# Mutating a nanobody against a DUF4160 protein

The target is a DUF4160 domain-containing protein from Pseudomonadota. Its site combines a largely hydrophobic helical surface (I78, W81, I82, F84 to L87, followed by H88) with a loop carrying A16, E18, H19, P21 and V22. The N-terminal M1 and P2 and the strand residue V39 complete it.

Target sequence: MPKLYEYFGLIIMFYANEHEPVHVHGKIQDRESRAEIIVINGVVSEIRYTAVGGRAPLHLNEMHYFEEITRARADDIIAKWIDFFVLHKHITPERITRRLK

Starting nanobody, 122 residues: QVQLVESGGGSVQAGGSLRLSCAASGSTDPFGSMGWYRQAPGKQRELVAAISYIGLTVYADFVKGRFTISRDNAKNTVYLQMNSLKPEDTAVYYCKASRLIDAERGYFDDYWGQGTQVTVSS

Predicted complex (target, then binder):
């Protein structure tokens, strides 16, 4: 799976479901959450978070970090989705060491 | 066996319009990206426009505002509406459909149509 970011222990990555809405997974150890980025008229309108079947949920502080990076990088995630799934470009992961709020 | 069939090419005067279509058959699984590439004599094949299954689009810089890509997932068909055509747009236009095979390696199966000629006269 293509990795996008490392953020305070979380690995943010794409899964292989190119037919679903733009989404990323945040993973740390055996815990995981999914974020779906809703785009309307080319603009991010909403981010929806869901559990992943068969996986433990992120702890509250980990979920907070996941929300921070998905909100701060929503446009970049969409650009990387196009780069990977449409243009077949390699994604170079970014390690983010500063808090994104 | 996967087959891509382009249609809608032809000859037009500069400033005219054409609509290209490409229907994909021979697969029960949907494709991921679909798109259009073009090749003029003596030049390399270049991206014109591409569209994801969910409708995210990308256009080459030279297209800017003149062409519109769309797709119909129920028909496995991609379209290219080409407006304000210029002689420089003269090329063979190829349909491409792709399917992800290995996400870790970034490996895709690519399928190509036979091409359709677009000729734009001054």
């Amino acid at each position: 799976m293509p990795k996008l970011y490392e953020y305070f222990g979380l690995i943010i990555m794409f899964y292989a479901n190119e037919h679903e809405p733009v989404h990323v997974h945040g993973k740390i150890q055996d815990r995981e959450s999914r974020a779906e980025i809703i785009v309307i008229n080319g603009v991010v309108s909403e981010i929806r978070y869901t559990a992943v079947g068969g996986r433990a949920p992120l702890h509250l502080n980990e979920m907070h970090y996941f929300e921070e990076i998905t909100r701060a990088r929503a446009d970049d995630i969409i650009a990387k989705w196009i780069d990977f799934f449409v243009l077949h470009k390699h994604i170079t992961p970014e390690r983010i060491t500063r808090r994104l709020k | 066996q996967v087959q891509l069939v382009e249609s809608g090419g032809g000859s037009v005067q500069a400033g005219g319009s054409l609509r290209l279509s490409c229907a994909a058959s021979g697969s029960t699984d949907p494709f991921g990206s679909m798109g259009w590439y073009r090749q003029a004599p003596g030049k390399q094949r270049e991206l014109v426009a591409a569209i994801s299954y969910i409708g995210l689009t990308v256009y080459a810089d030279f297209v800017k505002g003149r062409f519109t890509i769309s797709r119909d997932n129920a028909k496995n068909t991609v379209y290219l509406q080409m407006n304000s055509l210029k002689p420089e747009d003269t090329a063979v236009y190829y349909c491409k459909a792709s399917r992800l095979i290995d996400a870790e390696r970034g490996y895709f199966d690519d399928y190509w149509g036979q091409g359709t000629q677009v000729t734009v006269s001054s």

Residues are numbered sequentially along each chain, without an antibody scheme. Every structure and outcome here comes from computational prediction, and none from an assay. Each variant is made from the running best, initially the starting nanobody, and compared with it. Mutations are always in the binder.

## 1. P30→D/F108→Y

In CDR1, P30 rests against target H19 and shares a backbone hydrogen bond with it, while F108 in CDR3 lies against target F84, F85 and H88. The variant is predicted to bind more weakly. D30 keeps only the hydrogen bond. Y108 retains H88 but trades the phenylalanine contacts for a hydrogen bond to the F84 backbone, apparently too little to repay the lost packing.

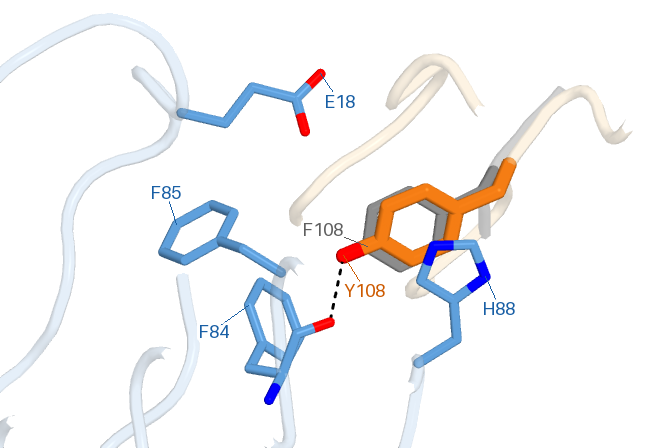
F108→Y, with the old side chain in gray, the new one in orange and target E18, F84, F85 and H88 in blue. The close-ups each come from a single predicted structure, whose polar contacts are dashed; some don't hold up in repeat predictions, and the text doesn't count them.

## 2. F31→W/L100→W

F31 in CDR1 makes a backbone hydrogen bond to target H19. L100 in CDR3 makes one to target E18 and nestles against A16, F84 and F85. The modelled interface deteriorates sharply. W31 keeps its bond, but W100 only leans on E18. Binder D110 gains a hydrogen bond to target H88, while P30 loses its own to H19. The indole may be too large for the leucine's space.

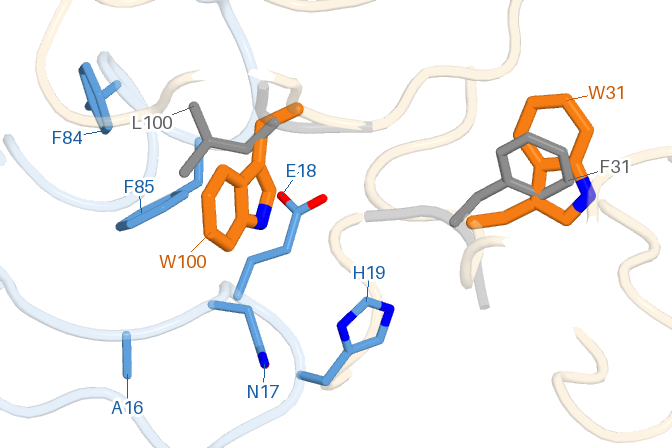
L100→W and F31→W beside target A16, E18, H19, F84 and F85.

## 3. F31→Y/I51→V

F31 bonds to target H19 through the backbone, and I51 in CDR2 just grazes target V86. The predicted effect is negative. V51 is as marginal as the isoleucine, while Y31 only brushes H19, so the missing hydrogen bond is the likelier cause.

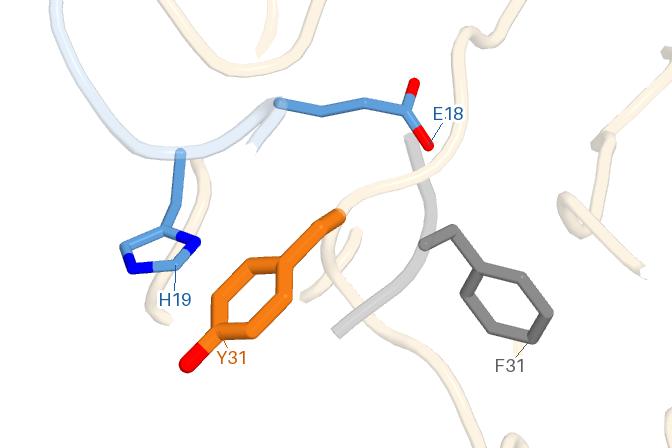
F31→Y near target E18 and H19.

## 4. K96→S/L100→P

K96 in CDR3 skims target H88, whereas L100 engages target A16, E18, F84 and F85. This pair is computed to be unfavorable. S96 has no stable contact, and P100 scarcely reaches E18. Binder E104 meets target M1, but P30 and F31 lose their bonds to H19. Proline, which lacks an amide hydrogen and restricts the backbone, probably unsettles the loop.

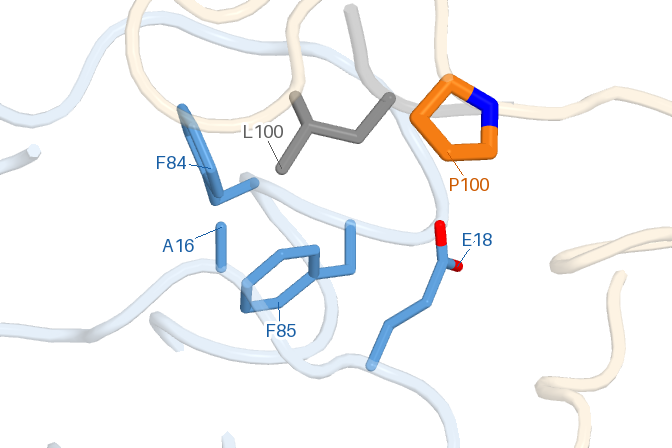
L100→P with target A16, E18, F84 and F85.

## 5. L56→F/F108→L

L56 in CDR2 sits on target W81 and I82, and F108 covers target F84, F85 and H88. Much weaker binding is predicted. F56 extends its reach to target V22, V39 and I78, yet L108 holds only H88, and binder F31 loses its bond to H19. Extra contact in one place evidently need not offset losses elsewhere, though the ring at 56 could itself be a strain.

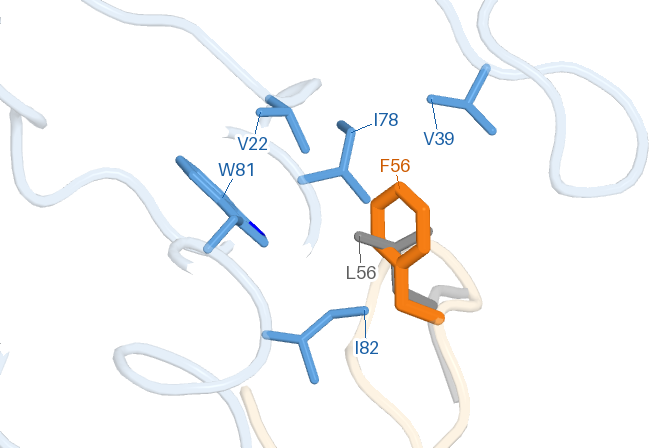
L56→F among target V22, V39, I78, W81 and I82.

## 6. V58→T/F108→Y

V58 in CDR2 contacts target I82 and L87, and F108 the aromatic cluster of target F84, F85 and H88. The combination is predicted to be deleterious. T58, shaped much like valine, keeps both partners. Y108 again exchanges packing with F84 and F85 for a bond to the F84 backbone, which casts suspicion on the tyrosine.

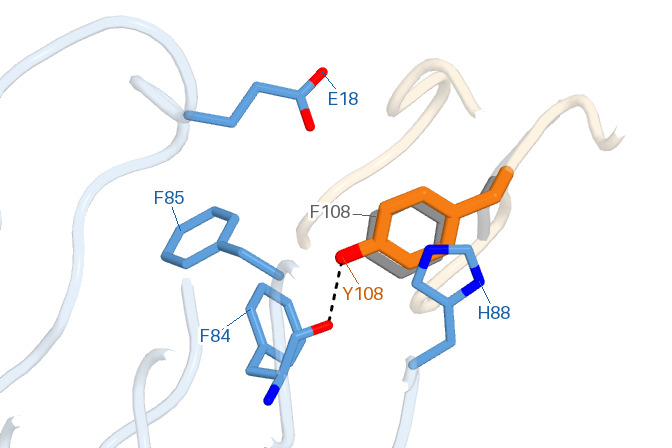
F108→Y facing target E18, F84, F85 and H88.

## 7. A103→G/F108→L

A103 in CDR3 touches target A16, while F108 meets target F84, F85 and H88. The modelled interface deteriorates. G103 forms a main-chain hydrogen bond with A16, and binder L47 and L100 pick up packing with target L87 and E18, respectively. However, binder F31 loses its H19 bond and L108 again misses both phenylalanines, suggesting that leucine cannot replace the broad ring.

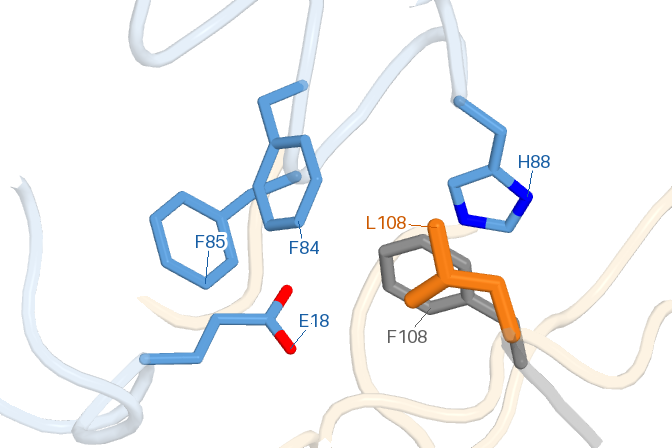
F108→L alongside target E18, F84, F85 and H88.

## 8. I54→F/L100→N

I54 in CDR2 lies over target P21 and V22, and L100 against target A16, F84 and F85. The variant is predicted to bind more weakly. F54 gives up V22 to lie along H19, E20 and P21. N100 preserves the backbone bond to target E18 but none of the packing, as one might expect of a polar amide in nonpolar surroundings.

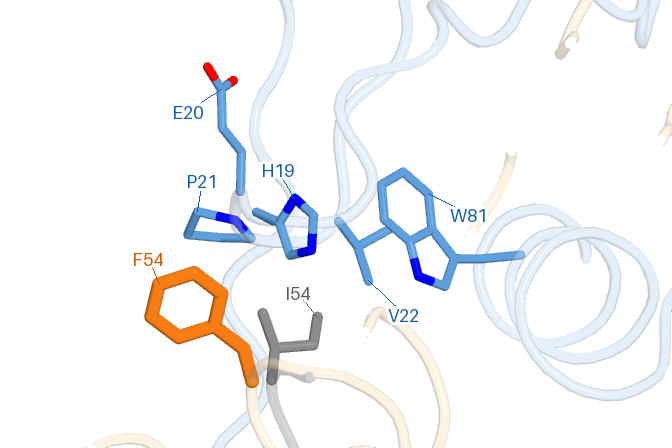
I54→F next to target H19, E20, P21, V22 and W81.

## 9. V58→T/A103→I

V58 rests on target I82 and L87, and the methyl group of A103 reaches only target A16. Tighter binding is predicted, and this variant becomes the running best. T58 keeps the valine's contacts, while I103 spreads across target M1, P2, Y15, A16 and F84. Binder E104 gains a hydrogen bond to the M1 backbone, although L100 lets go of F85. The isoleucine probably fills a hydrophobic recess that alanine leaves open, but it is not tested alone.

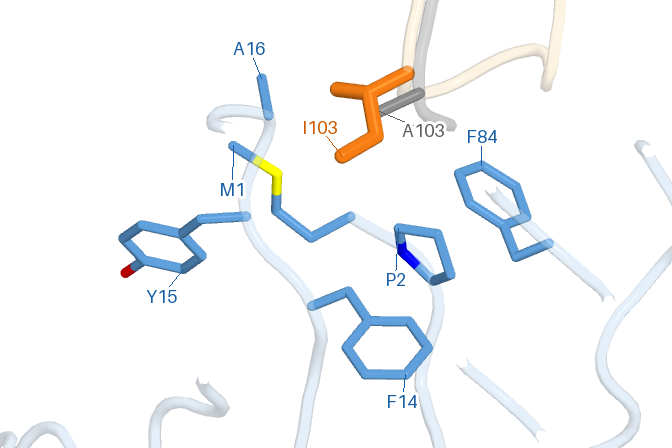
A103→I amid target M1, P2, F14, Y15, A16 and F84.

## 10. L100→N/G106→D

L100 now touches target A16 and keeps its backbone bond to E18, while G106 in CDR3 grazes target F84. The predicted effect is strongly negative. N100 again retains just the bond, and D106 presses against F84. A carboxylate on an aromatic face is likely costly, and the loop may also miss glycine's flexibility.

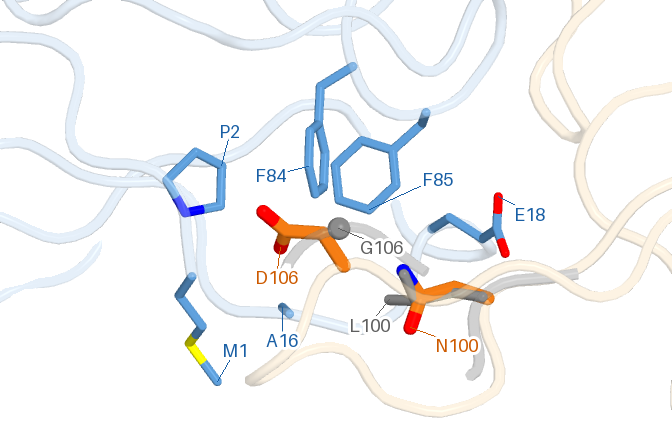
L100→N and G106→D with target M1, P2, A16, E18, F84 and F85.

## 11. Y53→G/L100→F

Y53 in CDR2 leans on target H19, and L100 engages target A16 and E18. These mutations are computed to be unfavorable. G53 makes no lasting contact. F100 keeps the backbone bond and swaps A16 for packing with target E18, F84, F85 and H88. Binder L47, S52 and I54 gain contacts, but P30 and F31 lose their H19 bonds and I103 slips off target P2. The looser hold on H19 may outweigh the additions.

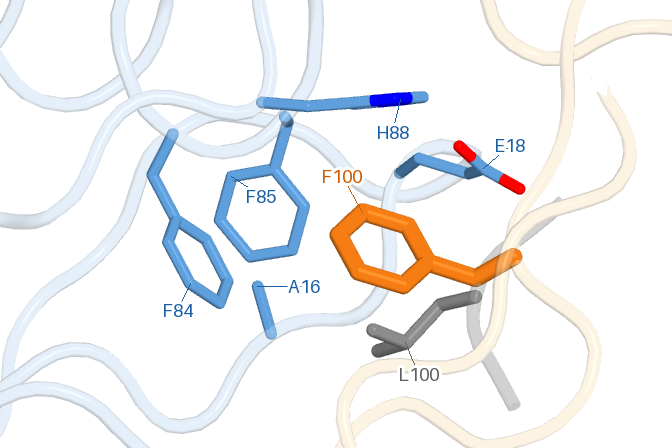
L100→F beside target A16, E18, F84, F85 and H88.

## 12. D29→F/D110→S

D29 in CDR1 has no consistent target contact, and D110 in CDR3 only brushes target H88. The modelled interface improves, and both mutations join the running best. Neither new side chain makes a new contact, but binder S98 now hydrogen-bonds to H88. The smaller S110 may let that bond form, or shedding negative charge may help near target E18 and E20. The direct contacts do not explain the gain.

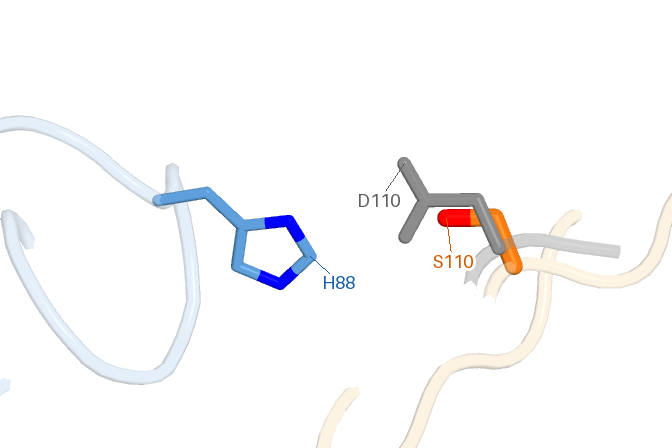
D110→S near target H88.

## 13. T57→S/L100→I

T57 in CDR2 skims target I82, while L100 contacts target A16 and bonds to E18. The variant is predicted to be deleterious. S57 stays peripheral. I100 keeps the bond but lies against target E18 and F84 instead of A16. Since leucine and isoleucine are isomers, shape may matter here as well as hydrophobicity.

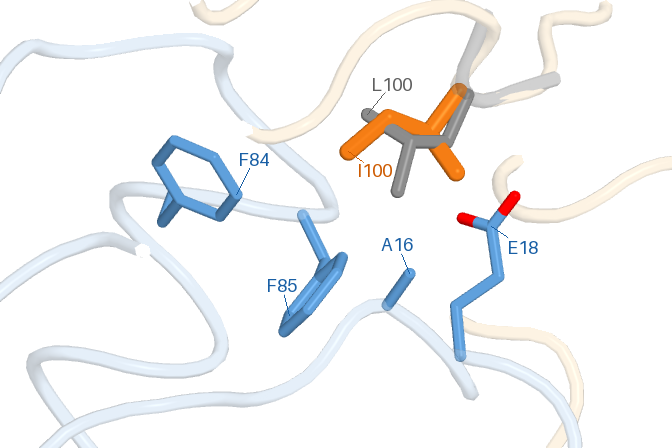
L100→I with target A16, E18, F84 and F85.

## 14. G32→H/E104→A

G32 in CDR1 lightly touches target E18 and H19, and E104 in CDR3 hydrogen-bonds to the backbone of target M1. This variant is predicted to bind far more weakly. The model cannot place it reliably, so its contacts are unknown. Crowding by histidine and loss of the glutamate's bond are both plausible causes.

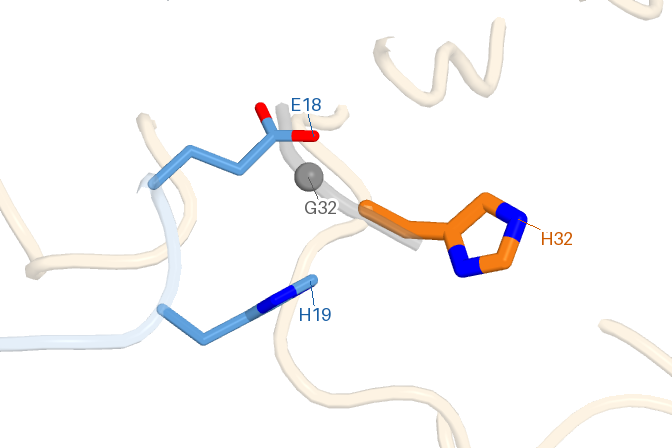
G32→H near target E18 and H19, with the variant superimposed on the running best's pose.

## 15. G32→D/R99→Y

G32 sits at the edge of target E18 and H19, and R99 in CDR3 grazes E18. The predicted effect is negative. D32 hydrogen-bonds to H19 but puts its charge against E18, and Y99 has no stable partner. Binder L47, S52 and I54 gain contacts, while P30 and F31 lose their hold on H19. Adding an acid and removing a base beside a glutamate probably creates repulsion, and any side chain at 32 may displace CDR1.

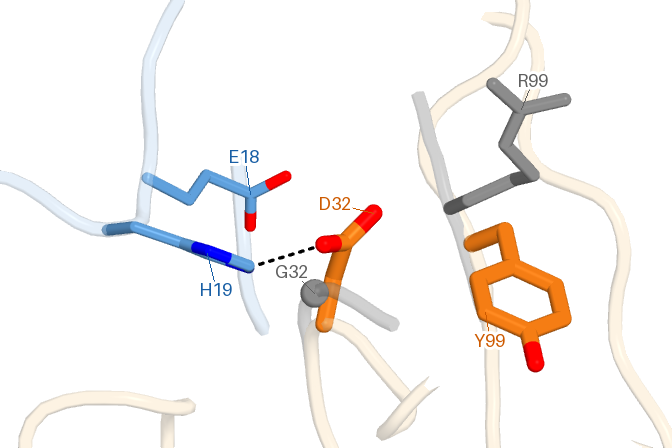
G32→D and R99→Y beside target E18 and H19.

## 16. T58→V/I103→N

T58 contacts target I82 and L87, and I103 spans target M1, P2, Y15, A16 and F84. The pair is computed to be unfavorable. V58 keeps the same partners, but N103 reaches only A16. Binder E104 now bonds to M1 through its main chain instead, and L56 loses target I78. This supports the inference that hydrophobic bulk at 103 matters more than the choice at 58.

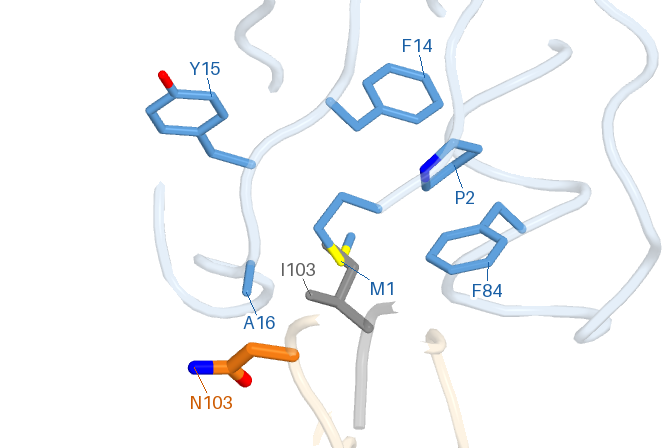
I103→N among target M1, P2, F14, Y15, A16 and F84.

## 17. P30→Y/G32→Q

P30 both rests on target H19 and shares a backbone bond with it, while G32 brushes target E18 and H19. The modelled interface deteriorates markedly. Y30 keeps only the packing, and Q32 just reaches E18 and F85. Binder L56 and I103 gain target V39 and F85, respectively, but F31 loses its H19 bond and L100 both its contacts. Proline and glycine may give CDR1 a shape that larger residues disrupt.

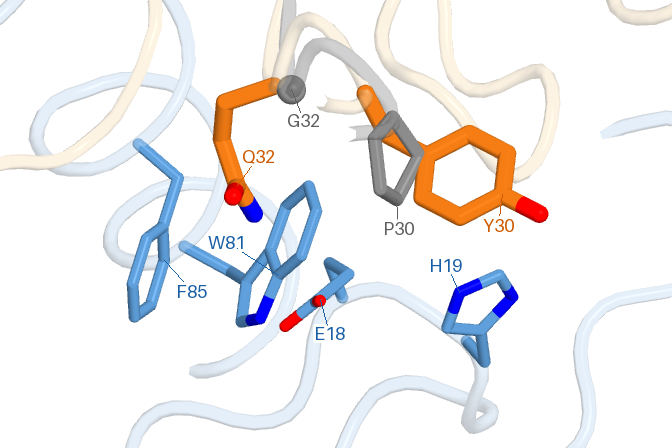
G32→Q and P30→Y with target E18, H19, W81 and F85.

## 18. F108→L/S110→R

F108 lies against target F84, F85 and H88, and S110 is at the fringe of H88. Far weaker binding is predicted. L108 once more keeps only H88, and R110 finds no steady partner. Binder S33, S98 and L100 add contacts along target F85 to H88, but F31, L100 and I103 lose target H19, A16 and Y15, respectively. The missing ring probably lets the binder shift, and the bulky arginine may contribute.

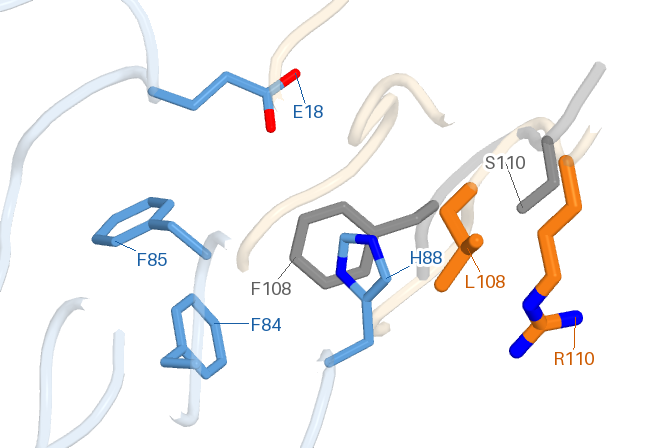
F108→L and S110→R facing target E18, F84, F85 and H88.

## 19. G32→D/S98→I

G32 borders target E18 and H19, and S98 in CDR3 hydrogen-bonds to target H88. The mutations are predicted to be strongly deleterious. No trustworthy binding arrangement emerges, so any explanation is tentative: isoleucine lacks the serine's hydroxyl, and aspartate could again repel E18.

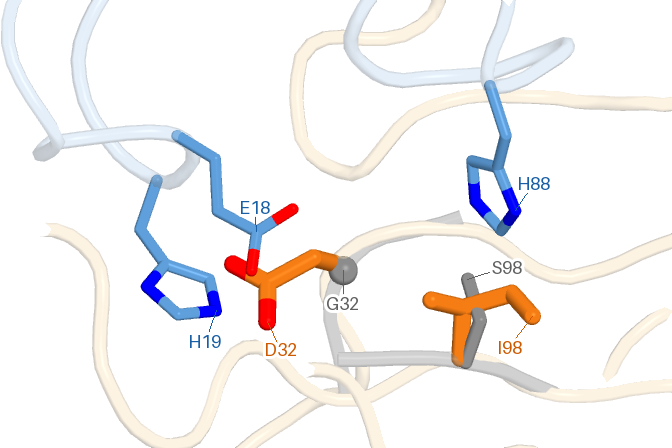
S98→I and G32→D near target E18, H19 and H88, with the variant overlaid on the running best's pose.

## What this target wants from a binder

The best design overall is variant 12, which carries D29→F/V58→T/A103→I/D110→S. Its interface is modelled with confidence, and it is predicted to bind far more tightly than the starting nanobody.

Final sequence: QVQLVESGGGSVQAGGSLRLSCAASGSTFPFGSMGWYRQAPGKQRELVAAISYIGLTTYADFVKGRFTISRDNAKNTVYLQMNSLKPEDTAVYYCKASRLIDIERGYFDSYWGQGTQVTVSS

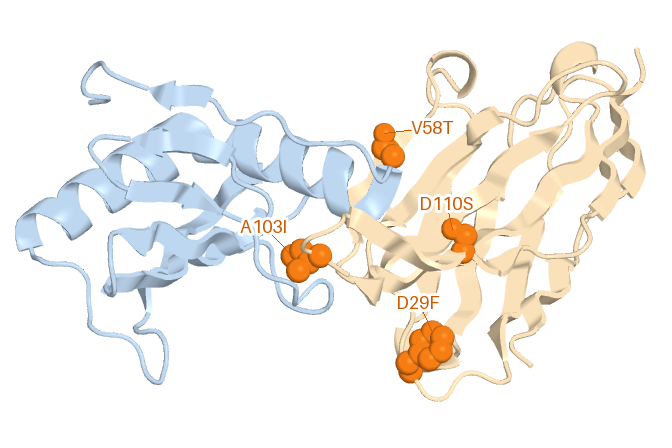
The final complex, with the target in pale blue, the binder in pale orange and side chains that differ from the start as orange spheres.

Because the mutations come in pairs, preferences at single positions remain inferences. In CDR3, the predictions favor a branched hydrophobic residue at 103, filling the space between target M1, P2, Y15, A16 and F84. They favor phenylalanine at 108 against target F84, F85 and H88, and leucine at 100 beside target A16 and E18. Binder S98 and E104 supply hydrogen bonds to target H88 and the M1 backbone, with a small neutral residue at 110 nearby.

In the other loops, the predictions favor keeping P30, F31 and G32, which with Y53 hold the binder against target H19. Binder I54 covers target P21, while L56 and a compact, branched residue at 58 cover target I78, W81, I82 and L87.

The changes to avoid are a side chain at 32, negative charge beside target E18 or F84, polar residues at 100 or 103, and tyrosine or leucine at 108. Extra bulk looks useful where it fills unused space, but not where it comes at the cost of the backbone hydrogen bonds to target E18 and H19.